# Fitting a nanobody to a charged surface on a Haloferax protein

How does a binder grip a surface where arginines, aspartates and greasy side chains lie close together? Burying a charge costs it its water, so each needs a suitable partner, while the nonpolar patches need a close fit. This is the problem posed by our target, a halobacterial output domain-containing protein from Haloferax.

The target sequence is: MEPNPVPGPNGPDDDVSATFDWSSVRPSTAVVDVYAVATNQEPSVLDPLFDFIDPDALDTLVRSSVSASADGVAVSFTFADRRITVDSSGSVVVGKETTQA

The starting nanobody is: QVQLVESGGGLVQAGGSLRLSCAASRSDVNIYAMGWYRQAPGKQRELVADIYSSGNTYYADSVKGRFTIARDNAKNTAYLQMNSLKPEDTAVYYCNAEIFDRGRKELWGQGTQVTVSS

A model of the two together, with the target as the first chain:
Amino acid sequence: MEPNPVPGPNGPDDDVSATFDWSSVRPSTAVVDVYAVATNQEPSVLDPLFDFIDPDALDTLVRSSVSASADGVAVSFTFADRRITVDSSGSVVVGKETTQA
Amino acid sequence: QVQLVESGGGLVQAGGSLRLSCAASRSDVNIYAMGWYRQAPGKQRELVADIYSSGNTYYADSVKGRFTIARDNAKNTAYLQMNSLKPEDTAVYYCNAEIFDRGRKELWGQGTQVTVSS
Repeated sequence: MEPNPVPGPNGPDDDVSATFDWSSVRPSTAVVDVYAVATNQEPSVLDPLFDFIDPDALDTLVRSSVSASADGVAVSFTFADRRITVDSSGSVVVGKETTQA
Repeated sequence: QVQLVESGGGLVQAGGSLRLSCAASRSDVNIYAMGWYRQAPGKQRELVADIYSSGNTYYADSVKGRFTIARDNAKNTAYLQMNSLKPEDTAVYYCNAEIFDRGRKELWGQGTQVTVSS
């Protein structure tokens, strides 16, 4: 895996993504790590993931689809100021800062 | 300063059993998840089992039905009962814990060797 992060909101196309092997890392750990890179923060200073989604439930759902196949599960949710998409194939995408109404 | 203290590894014949223990050095921290990973020679480290503070568990397919993970939340200690061991289970087993202490922190034990002879 090689993340190619762009720190923080530097431009209009600044989604940050990485690919993981769920047999080697918890999906919830990966989400926090990619978010930290995307926002140029250390994981130790972030708000806890459990304030936004149950990490146990997230891990269970993403791992439940044991899949080299295209038919896996994807989960989207908001973590602090960013939209997150994570799927059973190993993809984590941290979107740009969310727009307030 | 929380450390994980592992014990219980060793040499066993195929079909045998071992019980691994992993204790946090402090009982006054919230450990959200505890688990074991293993790394065999020439292979990547792989998840074996997780247990969350809720009691929910996850097992790798290769160990389901043979391994059981449990935890004692009062002692911040996890246990991995490994039954029906196979030579393919030979690896260094690493305890892992995820805590929230001034943010999120992940801890690893030093590893314990499990060797299953045929």

All structures and outcomes here are computed, and no experiment supports them. Residues are numbered sequentially along each chain, without an antibody scheme. Each trial makes one swap in the baseline, the best design so far.

## 1. What does A to W at position 33 do?

Computed binding goes down. In CDR1, the binder's A33 only grazes the target's R26, whereas tryptophan lies against it. Other contacts form, but the binder's E98 loses its salt bridge to R26 and its G103 loses a backbone hydrogen bond with the target's S44. The large ring probably forces the interface to shift.

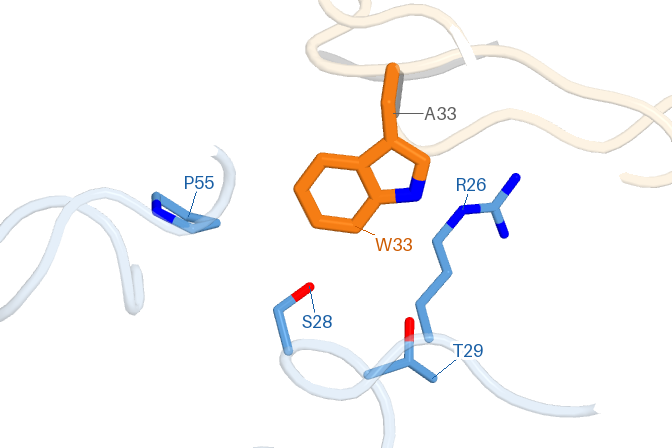
A to W at position 33 near the target's R26, T29 and P55, with the old side chain gray, the new one orange and target residues blue. The close-ups each come from a single predicted structure, whose polar contacts are dashed; a bond that most other predictions lack is treated as absent in the text.

## 2. How does R to L at position 102 fare?

The swap is predicted to be tolerated. This CDR3 arginine only brushes the target's S44, and leucine makes no lasting contact. The binder's F100 leaves the target's P48 and G103 loses its bond to S44, at no evident cost. The baseline stays.

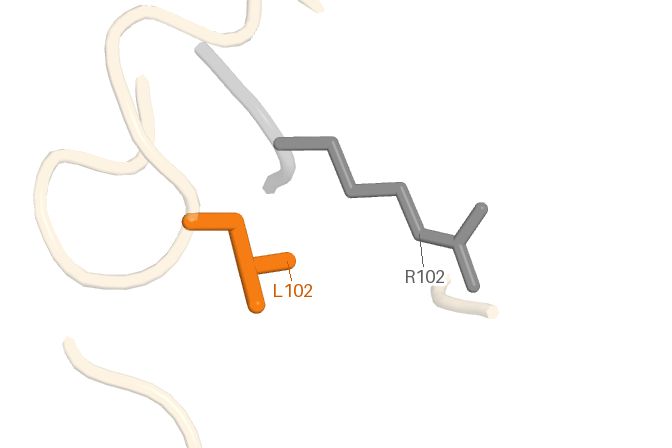
R to L at position 102, with no target residue near enough to draw.

## 3. What about Y to N at position 58?

The design is far less likely to bind, by the model. In CDR2, the tyrosine rests against the target's R63, and aromatic rings suit arginine's flat, charged end. With asparagine, no reliable bound structure emerges, so we can only suspect that the missing ring is responsible.

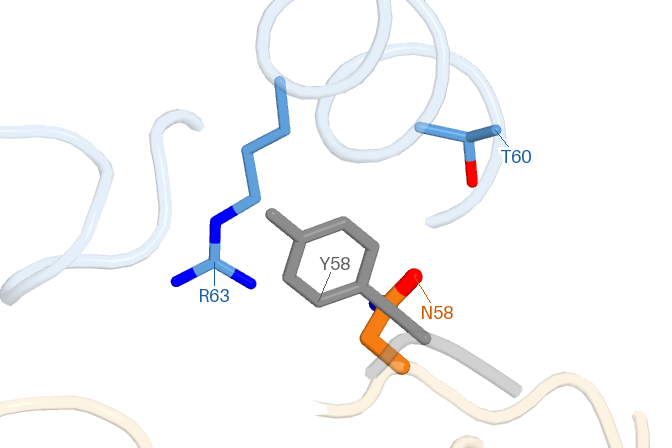
Y to N at position 58, beside the target's T60 and R63.

## 4. What follows from E to Y at position 98?

This swap is expected to hurt. The CDR3 glutamate forms a salt bridge with the target's R26, which neutral tyrosine cannot reproduce. The model finds no dependable placement for the variant, leaving lost charge and added bulk as possible causes.

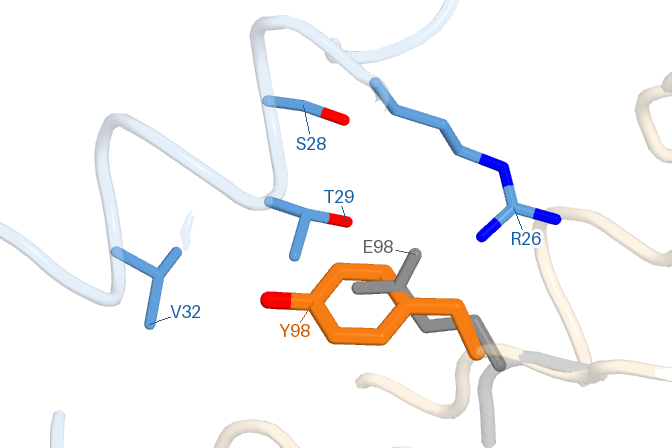
E to Y at position 98, near the target's R26, T29 and V32.

## 5. Does Y to L at position 32 matter?

Computed binding hardly moves, and the baseline stands. Both side chains sit against the target's P55 from CDR1. Proline offers a nonpolar surface, which leucine apparently covers about as well as tyrosine.

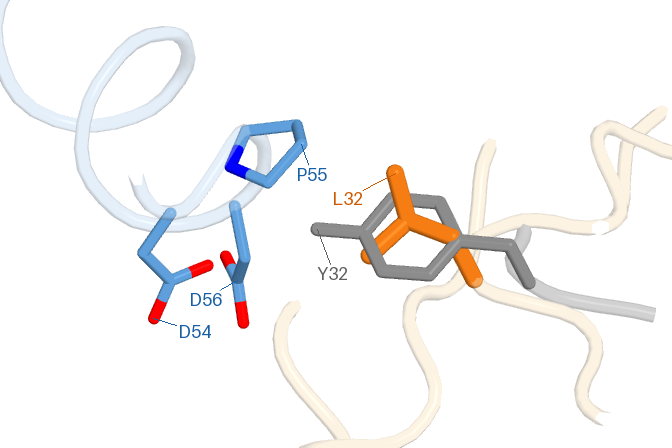
Y to L at position 32, by the target's D54, P55 and D56.

## 6. And R to N at position 102?

Predicted binding is about the same, so the baseline keeps its arginine. Asparagine likewise skims the target's S44, and the binder's G103 again loses its backbone bond there. With leucine also tolerated, this side chain seems to contribute little.

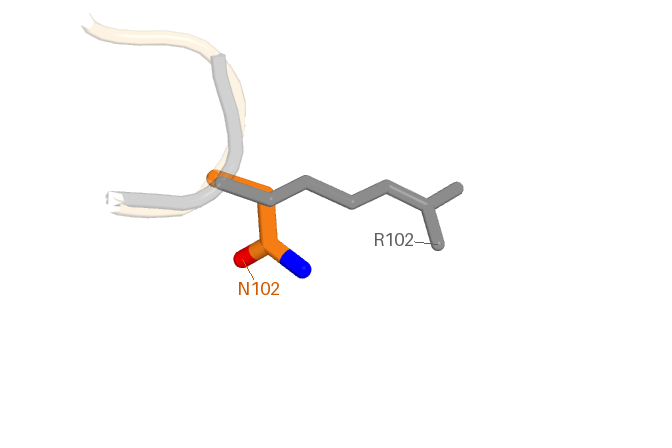
R to N at position 102, with no target residue in drawing range.

## 7. What does F to Y at position 100 bring?

Computed binding goes up, and this becomes the baseline. The CDR3 phenylalanine contacts the target's P48, while tyrosine reaches L49 and F50 too. The binder's Y32 now meets the target's D56, and its R104 hydrogen bonds to the backbone of the target's T29. The added hydroxyl shows no hydrogen bond of its own, so the gain may come from a better seat on this nonpolar patch.

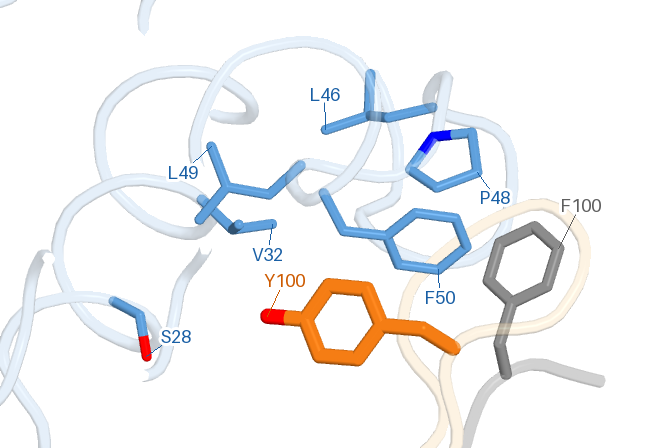
F to Y at position 100, with the target's P48, L49 and F50.

## 8. How does G to L at position 103 turn out?

The result is a poorer predicted binder. The CDR3 glycine lightly touches the target's P43, S44 and L46. Leucine reaches the target's V32, but the neighbouring binder residue, R104, loses its hydrogen bonds to the backbones of T29 and P43. The loop may need glycine's small size or flexibility.

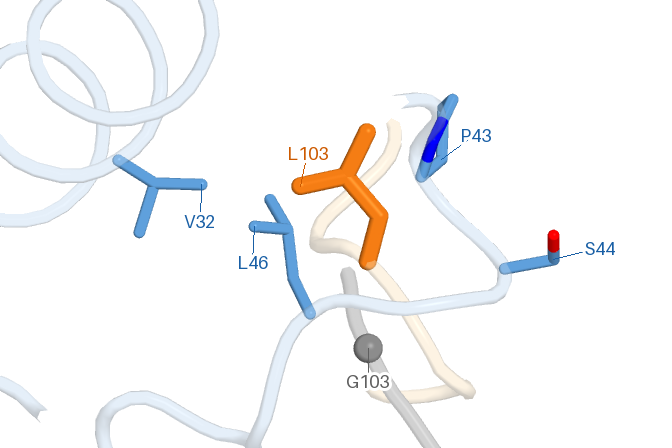
G to L at position 103, among the target's V32, P43, S44 and L46.

## 9. What happens with R to Q at position 104?

The swap is predicted to be advantageous and joins Y100 in the baseline. Glutamine gives up arginine's salt bridge to the target's D33 and its bond to T29. It keeps the contact with V32 and the backbone pairing with P43, extends that pairing to S44, and hydrogen bonds to the backbone of L49. Meanwhile the binder's Y32 trades the target's D56 for F50. A shorter, neutral side chain seemingly lets CDR3 settle closer, outweighing the lost charge pair.

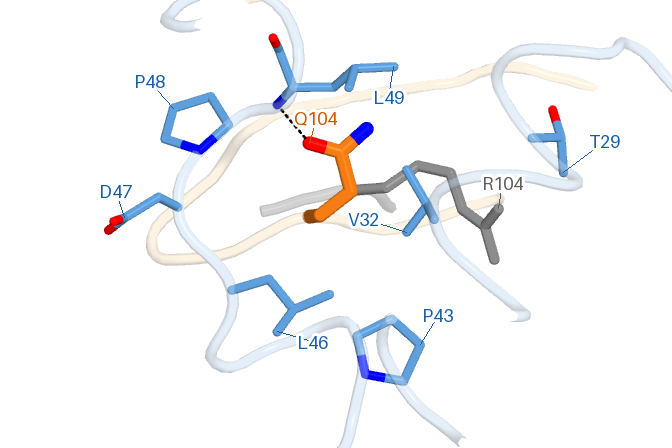
R to Q at position 104, near the target's T29, V32, P43 and L49.

## 10. What comes of M to P at position 34?

Computed binding falls sharply. This CDR1 methionine scarcely meets the target's R26, so direct contacts explain little, and the proline variant has no trustworthy bound structure. This position usually points into a nanobody's core, and proline, lacking a backbone NH, may disrupt the strand.

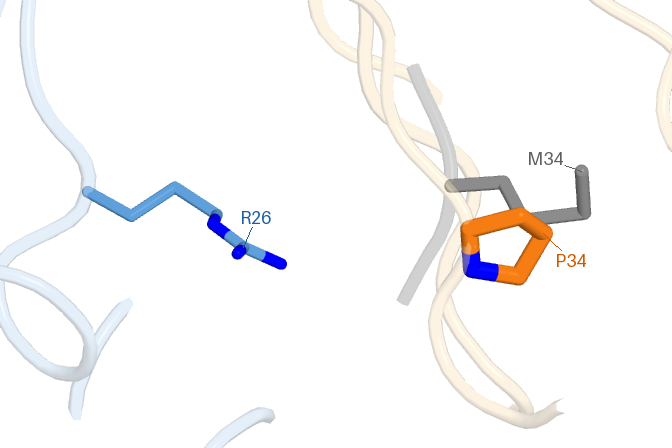
M to P at position 34, with the target's R26.

## 11. What is the effect of G to A at position 35?

The model makes this design less likely to bind. Both residues sit at the fringe of the target's R26. Elsewhere, the binder's Y32 loses the target's F50, and its Q104 loses the backbone bond with P43. Even a methyl group may disturb the fit, though the local contacts do not show how.

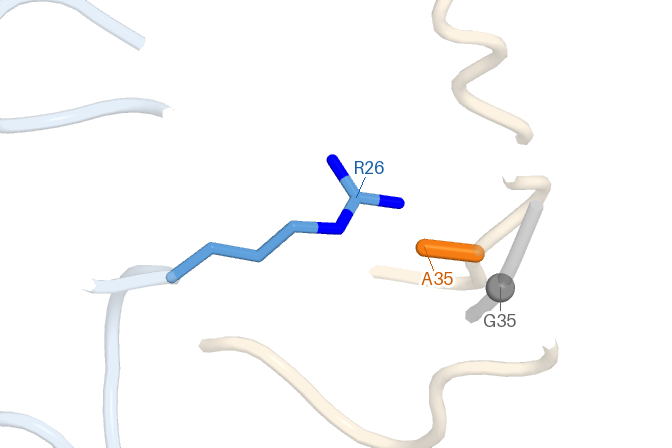
G to A at position 35, near the target's R26.

## 12. Where does Y to V at position 32 lead?

Predicted binding holds level, and tyrosine stays. Valine maintains the contacts with the target's F50 and P55. Together with the leucine trial, this suggests that nonpolar surface matters here more than an aromatic ring.

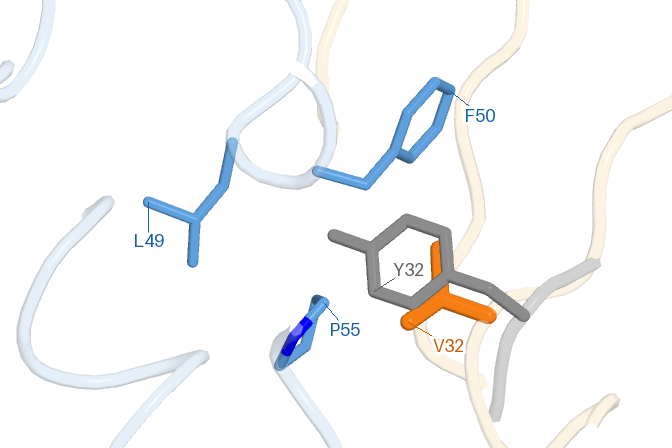
Y to V at position 32, beside the target's L49, F50 and P55.

## 13. How about N to K at position 96?

This is predicted to be very damaging. The CDR3 asparagine hydrogen bonds to the target's R26, whereas lysine puts a positive charge beside it, presumably repelling it. The binder's G103 gains a backbone bond with the target's L46, but Y37 and Q104 lose their holds on the target's S24 and L49, respectively.

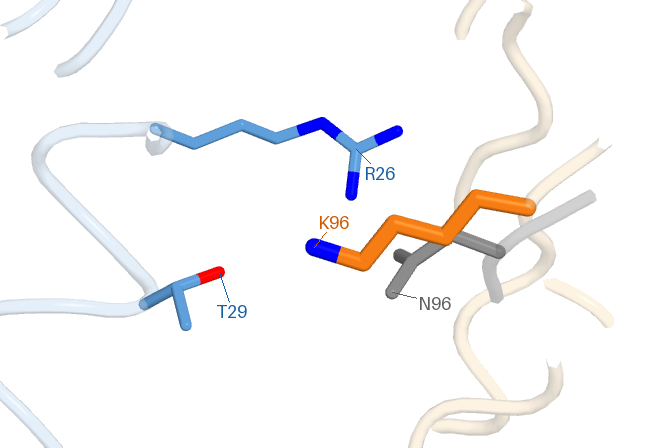
N to K at position 96, with the target's R26 and T29.

## 14. What does Y to V at position 58 change?

The design becomes a much poorer predicted binder. Valine hardly reaches the target's R63, and the binder's Y52 loses its hydrogen bond to that arginine. The broad ring at position 58 may hold R63 in place for its other partners.

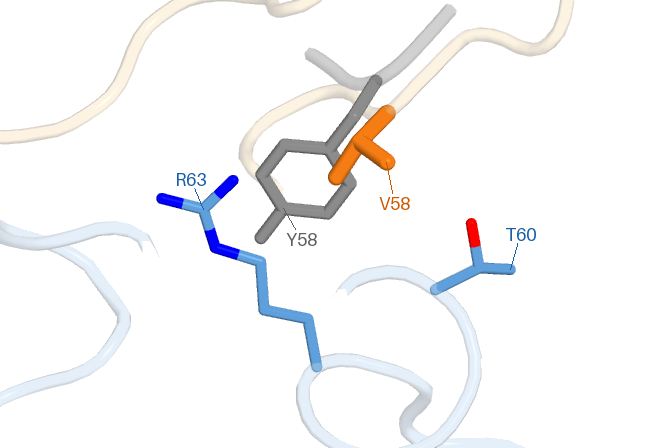
Y to V at position 58, near the target's T60 and R63.

## 15. What do we get from A to E at position 33?

Computed binding drops. Unlike alanine, glutamate lies against the target's R26, forms a salt bridge with it and hydrogen bonds to S28. But it also approaches the target's negative D59, and the binder's Q104 loses its bond with P43. Repulsion and the cost of burying a charge plausibly exceed the gains.

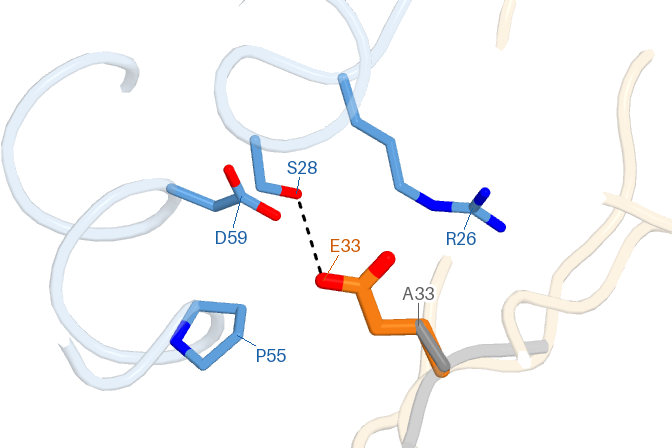
A to E at position 33, among the target's R26, S28, P55 and D59.

## 16. How does N to R at position 96 play out?

It is expected to hurt badly. As with lysine, the hydrogen bond to the target's R26 gives way to adjacent positive charges. The binder's framework residues Y37 and R45 also let go of the target's S24. Both swaps point to repulsion, perhaps compounded by their length.

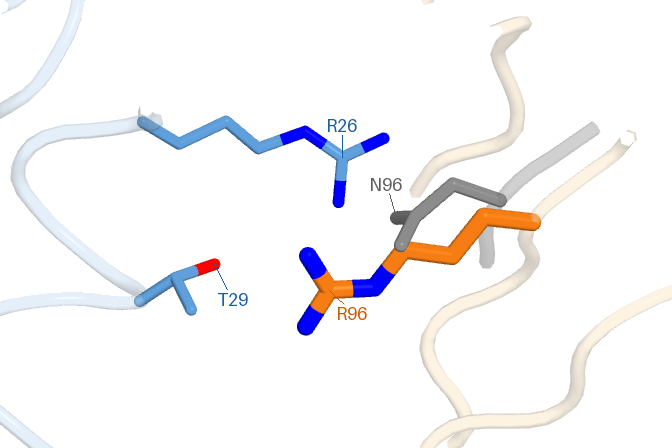
N to R at position 96, beside the target's R26 and T29.

## 17. What about A to V at position 33?

This swap is expected to help, and it enters the baseline. Valine turns alanine's glancing touch on the target's R26 into close packing, with no other contacts changing. It appears to fill the space without tryptophan's bulk or glutamate's charge.

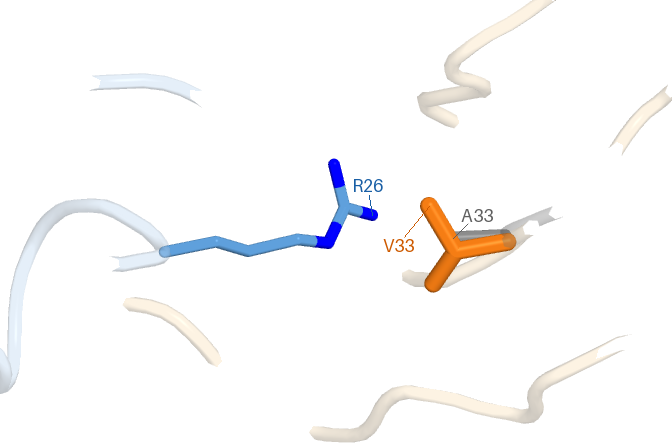
A to V at position 33, with the target's R26.

## 18. What does Y to N at position 58 do in this baseline?

Computed binding goes down, though less steeply than in trial 3. Asparagine does contact the target's R63 here, but offers less surface than tyrosine. The binder's N30 loses the target's F50, while its E106 moves away from the like-charged D33. Tyrosine stays, probably as the better cover for R63.

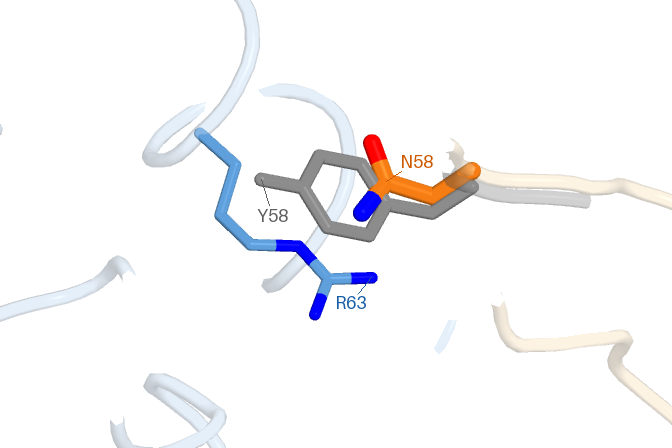
Y to N at position 58, next to the target's R63.

## What does this target want?

The best design carries F to Y at position 100, R to Q at position 104 and A to V at position 33. It is a far better predicted binder than the start, although confidence in its modelled interface is only moderate.

Its sequence is: QVQLVESGGGLVQAGGSLRLSCAASRSDVNIYVMGWYRQAPGKQRELVADIYSSGNTYYADSVKGRFTIARDNAKNTAYLQMNSLKPEDTAVYYCNAEIYDRGQKELWGQGTQVTVSS

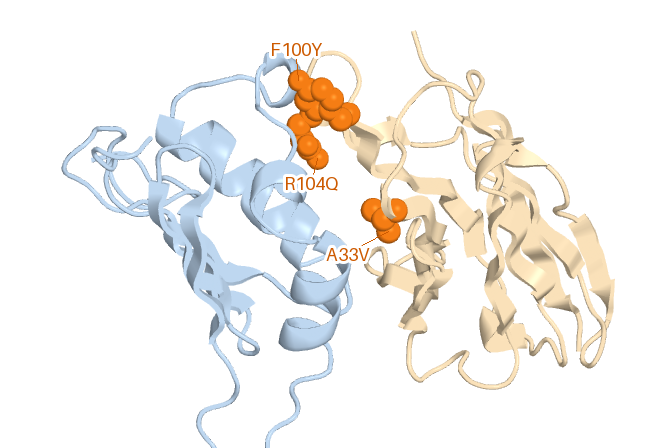
The final complex, with the target pale blue, the binder pale orange and the changed side chains as orange spheres.

The predictions favor surrounding the target's R26 with the binder's compact V33, hydrogen-bonding N96 and acidic D50. They also prefer glutamate to tyrosine at binder position 98, although it ends up bonded to the target's T29. The target's R63 is best served by the ring of Y58, alongside D50 and Y52. The binder's Y52, S54 and N56 supply hydrogen bonds across the target's D56, D59 and T60, though these positions, like D50, go untested.

Along the target's stretch from P43 to P55, the model favors tyrosine at binder position 100, neutral glutamine at 104 and some nonpolar surface at 32, while 102 is permissive. It disfavors positive charge at 96, bulk or negative charge at 33, smaller side chains at 58, proline at 34 and enlarging the glycines at 35 and 103.